# Designing a minibinder for a Streptomyces phosphatase: substitutions, round by round

The target is a phosphatase from Streptomyces.

Target sequence: MSDTVEPGPAARSQLSPERMDEVRDVLHRLLTAPAPADLPLHQLLVDARRALTDVLTERDALVAANAEAAEELAAWVGAL

Starting binder sequence: SEEEKTEKLVKEIIKKAEKVKKIQKEVIKKAPNPESPDVKELNFITNLALKYISEALALHKKGVKIDAEGDLELADRVEKALKEELKIVEKEN

Modelled complex:
């Protein structure tokens, strides 16, 4: 019982909770980053592109899942 | 050459970034509720992607090697997401 939690956005996510936290941290650092001039900023940009790609991939999956559900409902209604 | 290919990609990235900004403004303008979670999240992602692109282009100007193909792909994905959202908000109006 206590091992089971209700499904939510995180349960449908392709990103682990740990990766989601990392993505949030990286993107926050990108938001507040000073002008690019040193090695830490370069590595931050590598991490930031990966994080943005992960978020967009997650968003695409959610959009596709919503579209699939809508098609399934329409097919069921049309078969009536 | 590799340098000529990179400069062509950089020019494309710049053009794409301007298109992204334009579509983003249209989504915000036409959305029935621009404060909805979906619109806010897309706007936030878009702003961060544009900041990333700006910083990547700054590194390129300083002679630091960038992955211009990957950067253009990111810009393309953001543009696609914005266009899809724009279609949704236009239908809702």
């Amino acid at each position: 019982m206590s091992d089971t939690v209700e499904p939510g956005p995180a349960a449908r996510s392709q990103l682990s909770p740990e990766r989601m936290d990392e993505v949030r941290d990286v993107l926050h650092r990108l938001l507040t980053a000073p002008a690019p001039a040193d090695l830490p900023l370069h590595q931050l940009l590598v991490d930031a592109r990966r994080a943005l790609t992960d978020v967009l991939t997650e968003r695409d999956a959610l959009v596709a899942a919503n579209a699939e559900a809508a098609e399934e409902l329409a097919a069921w209604v049309g078969a009536l | 050459s590799e340098e000529e290919k990179t400069e062509k990609l950089v020019k494309e990235i710049i053009k794409k970034a301007e298109k992204v900004k334009k579509i983003q403004k249209e989504v915000i303008k036409k959305a029935p509720n621009p404060e909805s979670p979906d619109v806010k999240e897309l706007n936030f992602i878009t702003n961060l992607a544009l900041k990333y692109i700006s910083e990547a282009l700054a590194l390129h100007k300083k002679g630091v090697k960038i992955d211009a193909e990957g950067d253009l792909e990111l810009a393309d994905r953001v543009e696609k997401a914005l266009k899809e959202e724009l279609k949704i908000v236009e239908k809702e109006n």

Every structure and outcome described here is computed by a structure prediction model, and none has been tested in the laboratory.

## 1. E to F at position 55

Problem: Position 55 lies on the binder's helix 2, where the starting design has a glutamate. What happens to predicted binding when an aromatic phenylalanine takes its place?

Solution: Predicted binding is stronger, and F55 carries forward. E55 touches the target's P36 and L45. F55 covers those two and adds the target's L30, A33 and L41, while the binder's A58 also comes to rest against P36. A likely reason is that this patch is mostly greasy, so a large nonpolar ring suits it better than a charged chain.

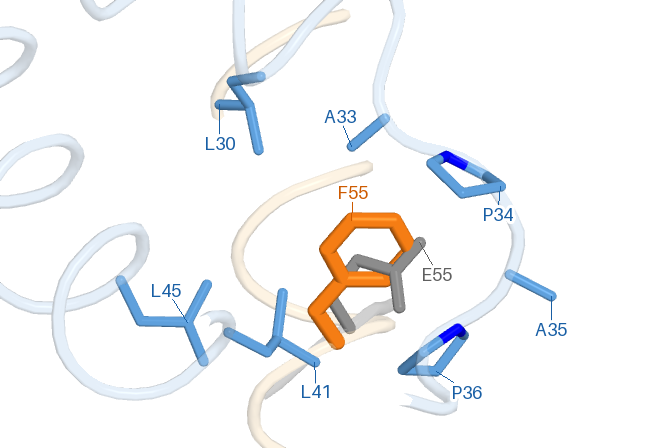
E to F at position 55, with the old side chain gray, the new one orange and target residues including L30, P36, L41 and L45 blue. Here and below, any dashes link polar atoms that lie close in one sampled model; some don't hold up in repeat predictions, and the text doesn't count them.

## 2. F to V at position 44, Y to L at position 52

Problem: Both positions are on helix 2, and both aromatic side chains give way to smaller aliphatic ones. How does the pair compare with the best design so far?

Solution: The pair gives stronger predicted binding and becomes the new best. F44 sits against the target's L31, whereas V44 meets V77 and L80. Y52 touches the target's L45, R49 and L52; L52 of the binder keeps R49 and reaches A48. Elsewhere, the binder's E41 gains a salt bridge with the target's R59, while E85 loses its own. That new charge pairing may help, but the two substitutions are not separated, so neither earns the credit alone.

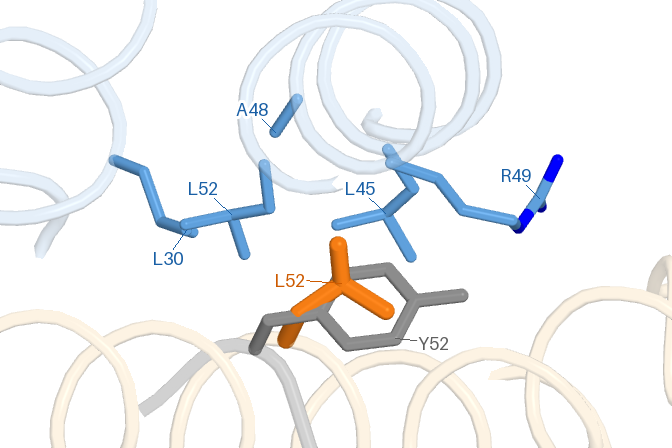
Y to L at position 52, near the target's L45, A48, R49 and L52.

## 3. I to K at position 14

Problem: Position 14 is on helix 1, which has no steady contact with the target at this site. Does swapping a greasy isoleucine for a charged lysine matter there?

Solution: Predicted binding is about the same, so I14 stays. Neither side chain has a steady target contact. Two small changes appear elsewhere: the binder's L52 gains the target's L30, and the K62 side chain loses a hydrogen bond to the backbone of A37. The simplest inference is that position 14 is too far from the target to have much direct effect.

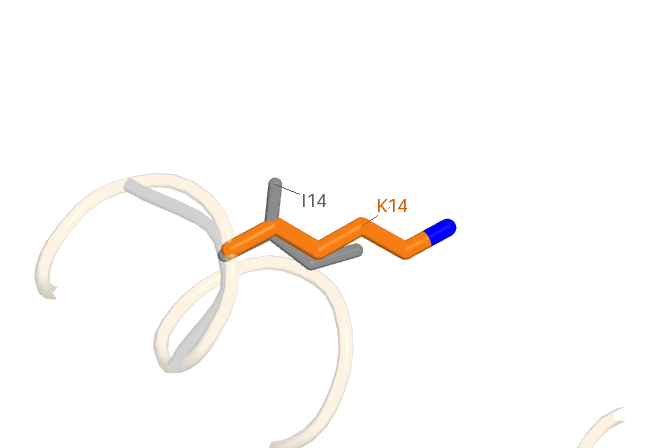
I to K at position 14, with no target residue close enough to be drawn.

## 4. E to F at position 41, F to W at position 55

Problem: Two helix 2 positions change together. One exchanges a charge for an aromatic ring, and the other exchanges one aromatic ring for a larger one. Where does predicted binding go?

Solution: It shows no clear change, and the best design so far keeps E41 and F55. F41 gives up the salt bridge with the target's R59 but still packs against R59, A74 and V77, adding V55 and L56. W55 loses L30 and gains P34, holding the rest of its patch. Greasy contact may offset the lost charge pairing, though the pair cannot show what each substitution does alone.

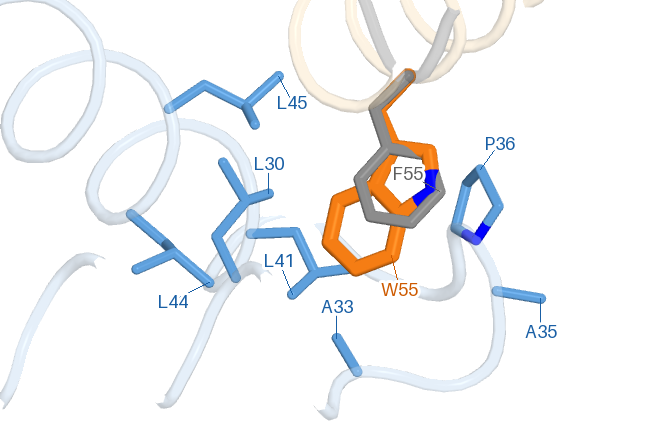
F to W at position 55, with target residues including L30, A33, P36, L41 and L45.

## 5. A to E at position 49, A to V at position 81

Problem: A49 on helix 2 and A81 on helix 3 are both small residues at the edge of contact. What if the first becomes charged and the second bulkier?

Solution: Predicted binding is far weaker, and both alanines stay. Before the change, A49 lightly brushes the target's L52, and A81 does the same to R59. Afterwards the model finds no pose it can trust, so new contacts cannot be read. A charge facing greasy L52 is one plausible cause, but A81V is present too, and the blame cannot be divided.

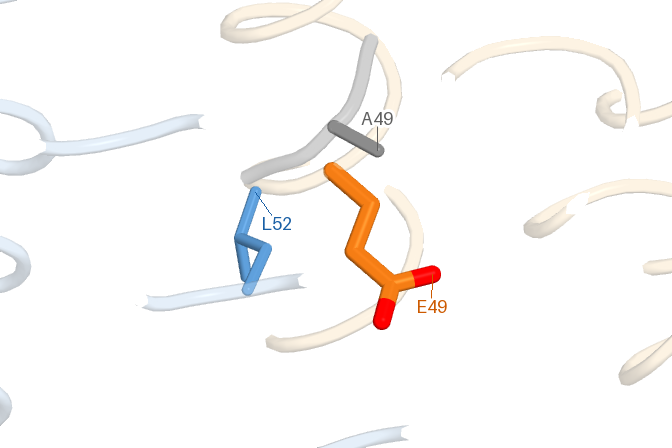
A to E at position 49 near the target's L52, with the variant laid onto the earlier design's pose.

## 6. A to V at position 49, D to N at position 67, G to E at position 70

Problem: This round combines a larger aliphatic residue on helix 2, a neutral replacement for an aspartate in the loop, and a new acid on helix 3. Is the trade favorable?

Solution: Predicted binding is weaker, so none of the three is kept. V49 packs against the target's L52 more fully than A49 does. D67 has a salt bridge with the target's R49, but uncharged N67 only grazes it. E70 now rests on R49 without forming a salt bridge. Losing that charge pairing is a reasonable suspect, though the substitutions are not tested separately.

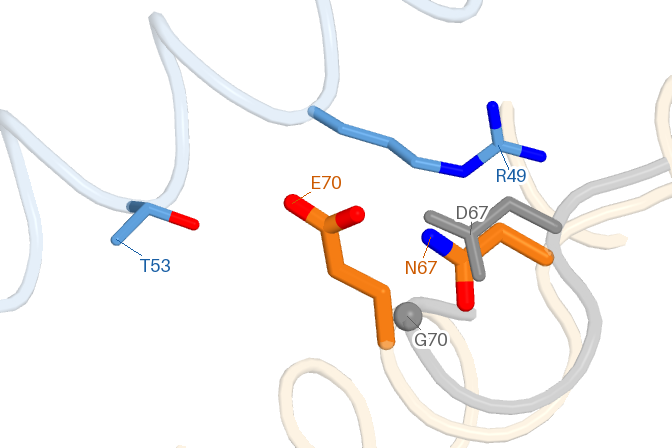
D to N at position 67 and G to E at position 70, near the target's R49 and T53.

## 7. P to E at position 37, L to I at position 42

Problem: Both positions are on helix 2. A proline becomes an acid, and a leucine becomes its branched isomer. Does the interface notice?

Solution: Predicted binding is about the same, and P37 and L42 remain. P37 makes only slight contact with the target's A74; E37 instead lies near the target's E71, a like charge that should be mildly unfavorable. L42 packs on the target's R59, while I42 has no steady contact. The losses appear to be tolerated, which suggests that neither original contact is critical.

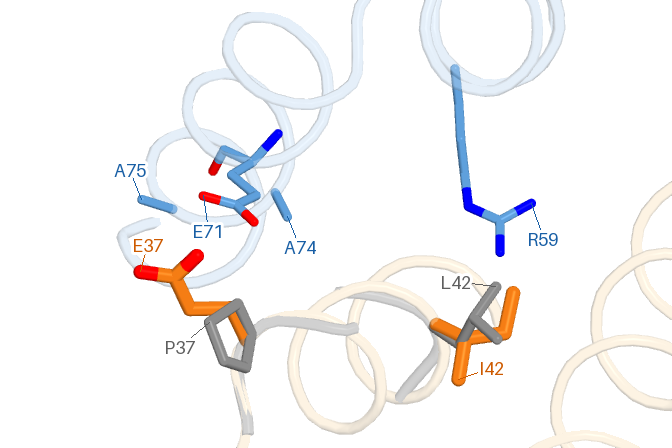
P to E at position 37 and L to I at position 42, near the target's R59, E71, A74 and A75.

## 8. A to W at position 49

Problem: Position 49 on helix 2 returns, this time alone. Can a large aromatic tryptophan replace the small alanine?

Solution: It can, with no clear change in predicted binding, but the best design so far keeps A49. Despite its size, W49 makes only the same light contact with the target's L52 as alanine does. The binder's I45 loses its packing against V55. The added bulk seems to gain little from the target, which fits the flat result.

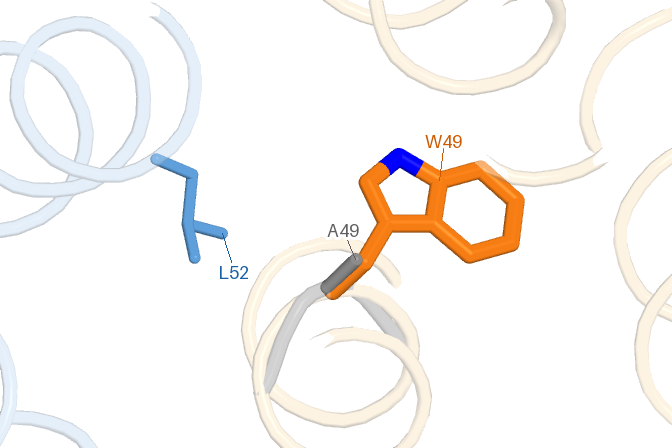
A to W at position 49, near the target's L52.

## 9. P to F at position 37, A to L at position 81

Problem: Two larger greasy residues are introduced, one on helix 2 and one on helix 3. Do they add useful contact?

Solution: Predicted binding is weaker, and P37 and A81 stay. L81 does pack on the target's R59, but F37 finds no steady contact, and the whole pose shifts. In the new pose, E41 loses its salt bridge with R59 and touches M20 instead. V44 also reaches M20, and N47 reaches L27. The lost charge pairing may outweigh the new contacts, but the cause of the shift cannot be assigned to either substitution.

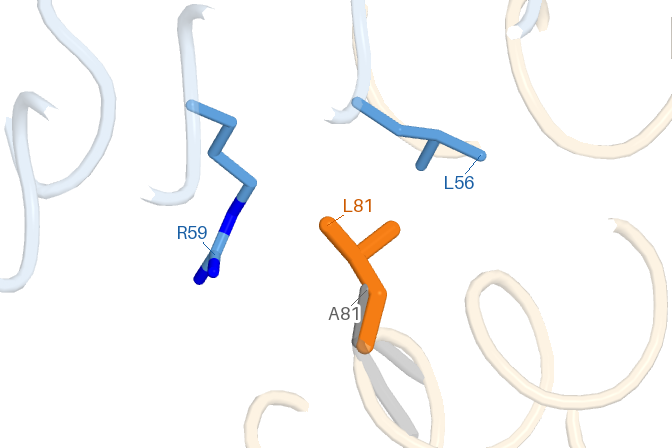
A to L at position 81 near the target's L56 and R59, with the old binder laid onto the new pose.

## 10. L to N at position 48, K to Y at position 51, L to M at position 52

Problem: Three neighboring helix 2 residues change at once: a leucine becomes polar, a lysine becomes aromatic, and another leucine becomes methionine. How much does this stretch matter?

Solution: Predicted binding is far weaker, and all three originals stay. L48 packs against the target's L27, L30, L31 and L52. The K51 side chain hydrogen-bonds to the backbone of L30, L31 and A33, and the binder's L52 covers A48 and R49. With the substitutions, the model reaches no dependable pose. Polar N48 is poorly matched to a leucine-rich pocket, but the round does not isolate it.

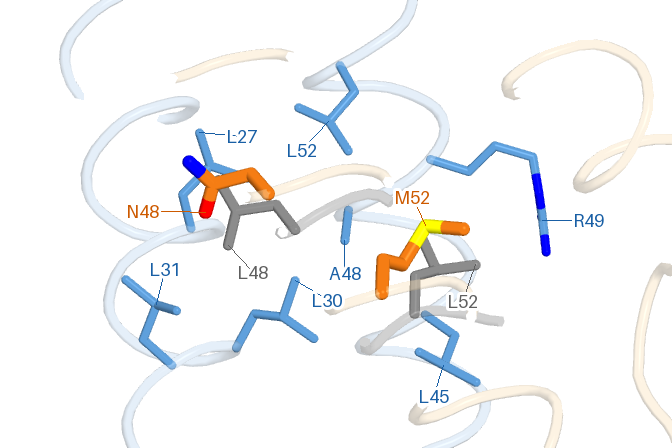
L to N at position 48 and L to M at position 52, with target residues including L27, L30, L31 and R49.

## 11. K to E at position 25, A to W at position 49, R to K at position 77

Problem: One substitution reverses a charge on helix 1, one brings tryptophan back to helix 2, and one exchanges basic residues on helix 3. What do they do together?

Solution: Predicted binding is stronger, and all three carry forward. The contacts do not explain why. Position 25 has no steady target contact before or after, and W49 still only brushes the target's L52. R77 packs on L56, hydrogen-bonds to T57 and pairs with D60; K77 keeps none of these and packs on T53. W49 alone made no clear difference in round 8, so the gain may come from another substitution or from the combination.

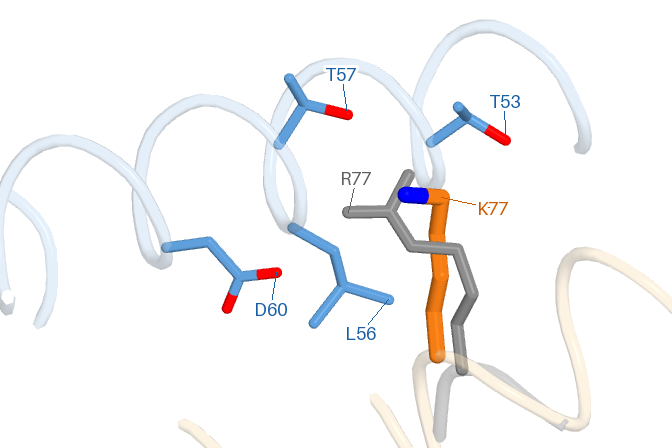
R to K at position 77, near the target's T53, L56, T57 and D60.

## 12. K to Y at position 40

Problem: K40 lies on helix 2. Would an aromatic tyrosine serve as well as this long, charged lysine?

Solution: No: predicted binding is far weaker, and K40 stays. K40 packs on the target's G78, while Y40 has no steady contact. Nearby, V44 loses L80, and I45 exchanges V77 for V55. E85 regains a salt bridge with R59, evidently without compensating. Losing contact around G78, V77 and L80 may contribute, though so large a drop is not fully explained by these changes.

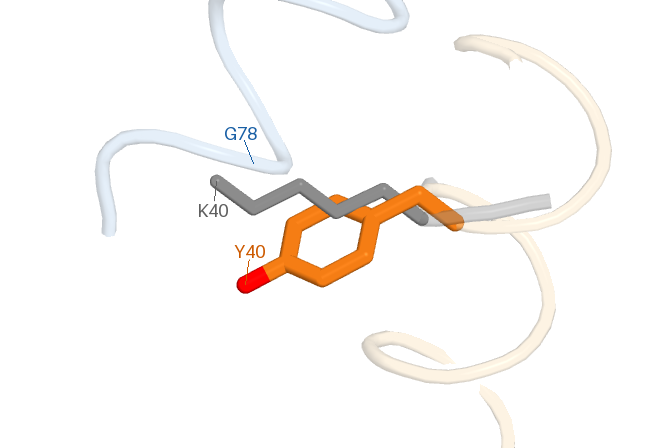
K to Y at position 40, near the target's G78.

## 13. S to N at position 54, D to N at position 76, E to K at position 90

Problem: One position is on helix 2 and two are on helix 3. None has a steady target contact. Can all three change together?

Solution: Predicted binding is about the same, and the best design so far is unchanged. The new side chains find no steady target contact either, so a neutral result is unsurprising.

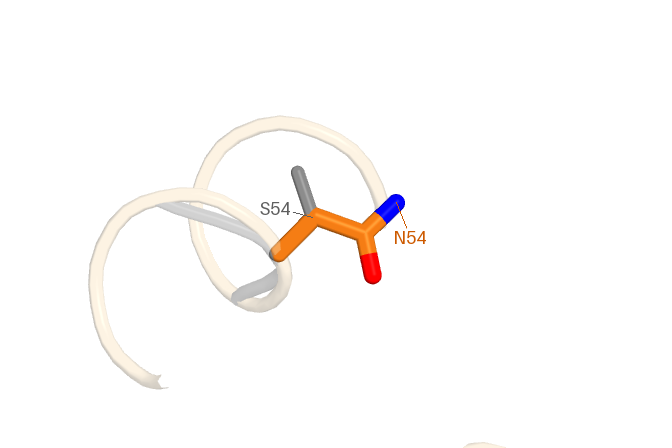
S to N at position 54, with no target residue close enough to be drawn.

## 14. E to K at position 90

Problem: What does the charge reversal near the end of helix 3 do by itself?

Solution: Predicted binding shows no clear change, and E90 stays. Neither glutamate nor lysine steadily touches the target, so the reversed charge probably has little nearby to act on.

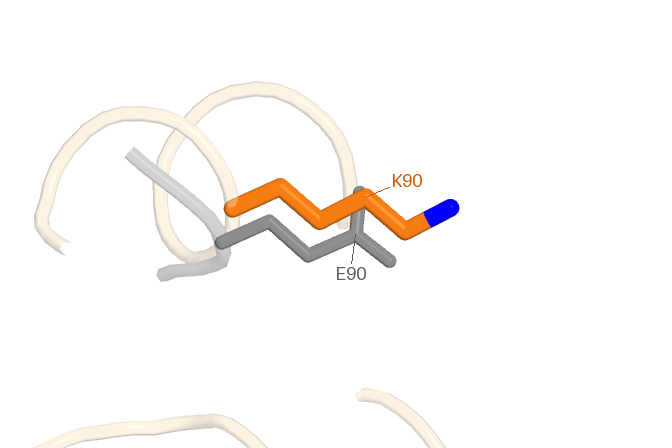
E to K at position 90, with no target residue close enough to be drawn.

## 15. S to N at position 54, D to N at position 76

Problem: What if the other two substitutions from round 13 are made without the change at position 90?

Solution: Predicted binding again stays level, and S54 and D76 are retained. Both positions lack steady target contact before and after. Removing the charge at position 76 therefore costs no visible interaction.

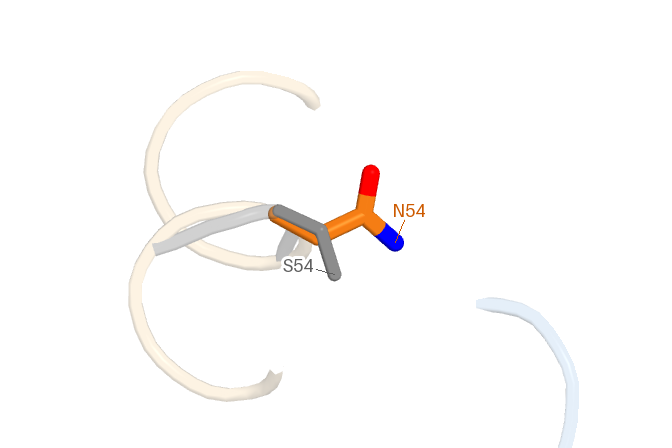
S to N at position 54, tested alongside D to N at position 76, with no target residue close enough to be drawn.

## 16. E to K at position 12, S to N at position 54, D to N at position 76

Problem: The previous pair now joins a charge reversal on helix 1. Does the extra substitution alter the picture?

Solution: There is no clear change in predicted binding, so the best design so far stands. N54 now lightly touches the target's P36, but positions 12 and 76 remain without steady contact. One faint touch is probably too little to matter.

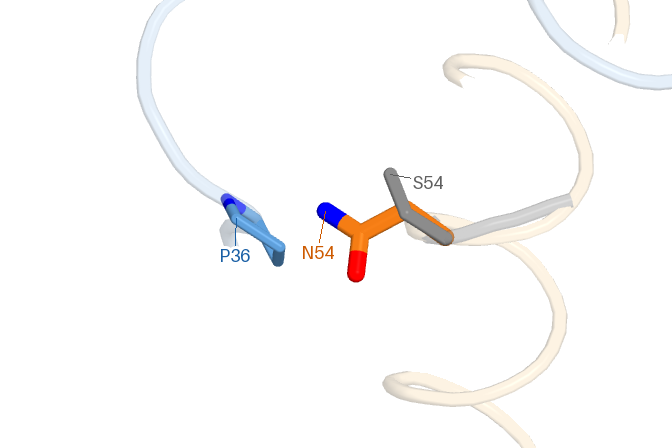
S to N at position 54, near the target's P36.

## 17. F to L at position 55, D to E at position 71

Problem: On helix 2, an aromatic ring becomes a smaller aliphatic chain; on helix 3, an acid becomes one carbon longer. Are these conservative changes harmless?

Solution: Predicted binding is weaker, and F55 and D71 stay. F55 spans the target's L30, A33, P36, L41 and L45, but L55 keeps only L41 and L45. E71 of the binder preserves the salt bridge with R49 and packs on it too. The binder's L52 and L59 also gain contacts. The smaller footprint at position 55 is the likelier weakness, although the pair leaves some doubt.

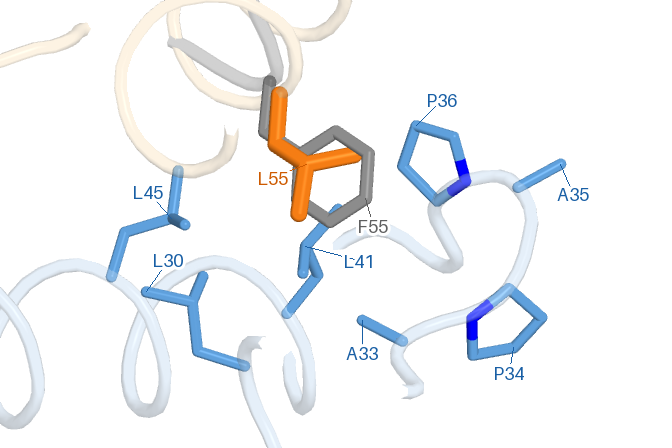
F to L at position 55, with target residues including L30, A33, P36, L41 and L45.

## The final design and what this target wants

The best design overall is the one from round 11. Its predicted binding is far stronger than the starting design's, and the model is confident in its interface.

Final binder sequence: SEEEKTEKLVKEIIKKAEKVKKIQEEVIKKAPNPESPDVKELNVITNLWLKLISFALALHKKGVKIDAEGDLELADKVEKALKEELKIVEKEN

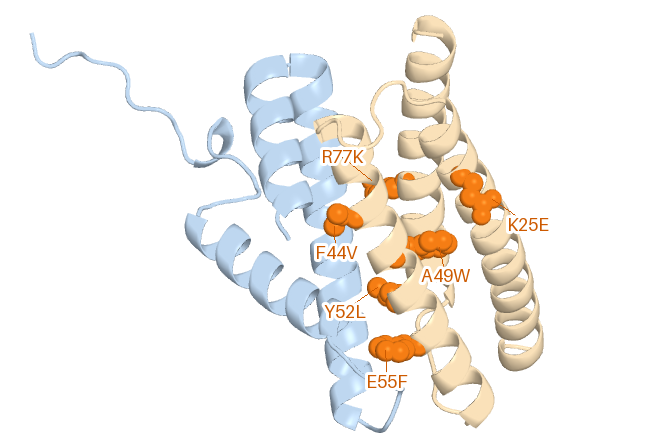
The whole final complex, with the target pale blue, the binder pale orange and the side chains that differ from the start as orange spheres.

The predictions favor a binder whose helix 2 carries most of the interface. Position 55 wants a broad aromatic side chain against the target's L30, A33, P36, L41 and L45. Phenylalanine improves on glutamate, tryptophan holds level in a paired test, and leucine appears in a weaker pair.

Positions 48 and 52 currently use leucines, and K51 hydrogen-bonds to the target's backbone. Changing all three together is very damaging, so keeping them is prudent, even though their separate contributions are unknown. V44 belongs to a favorable pair and meets V77 and L80. K40 has the clearest single-residue evidence: replacing it with tyrosine is strongly unfavorable.

The target's arginines favor acidic partners. D67 and D71 pair with R49, and E41 pairs with R59. Still, phenylalanine at 41 is tolerated alongside tryptophan at 55, so that charge is not strictly essential. At position 77, lysine belongs to the best combination, but its own effect is unresolved.

Position 49 tolerates tryptophan; glutamate and valine appear only in weaker combinations. Positions 14 and 90 accept the single changes tried, and 54 and 76 accept theirs together, all with little predicted effect. The main things to avoid are polar replacements in the leucine-rich patch, loss of acids facing R49, and added bulk that might shift the pose.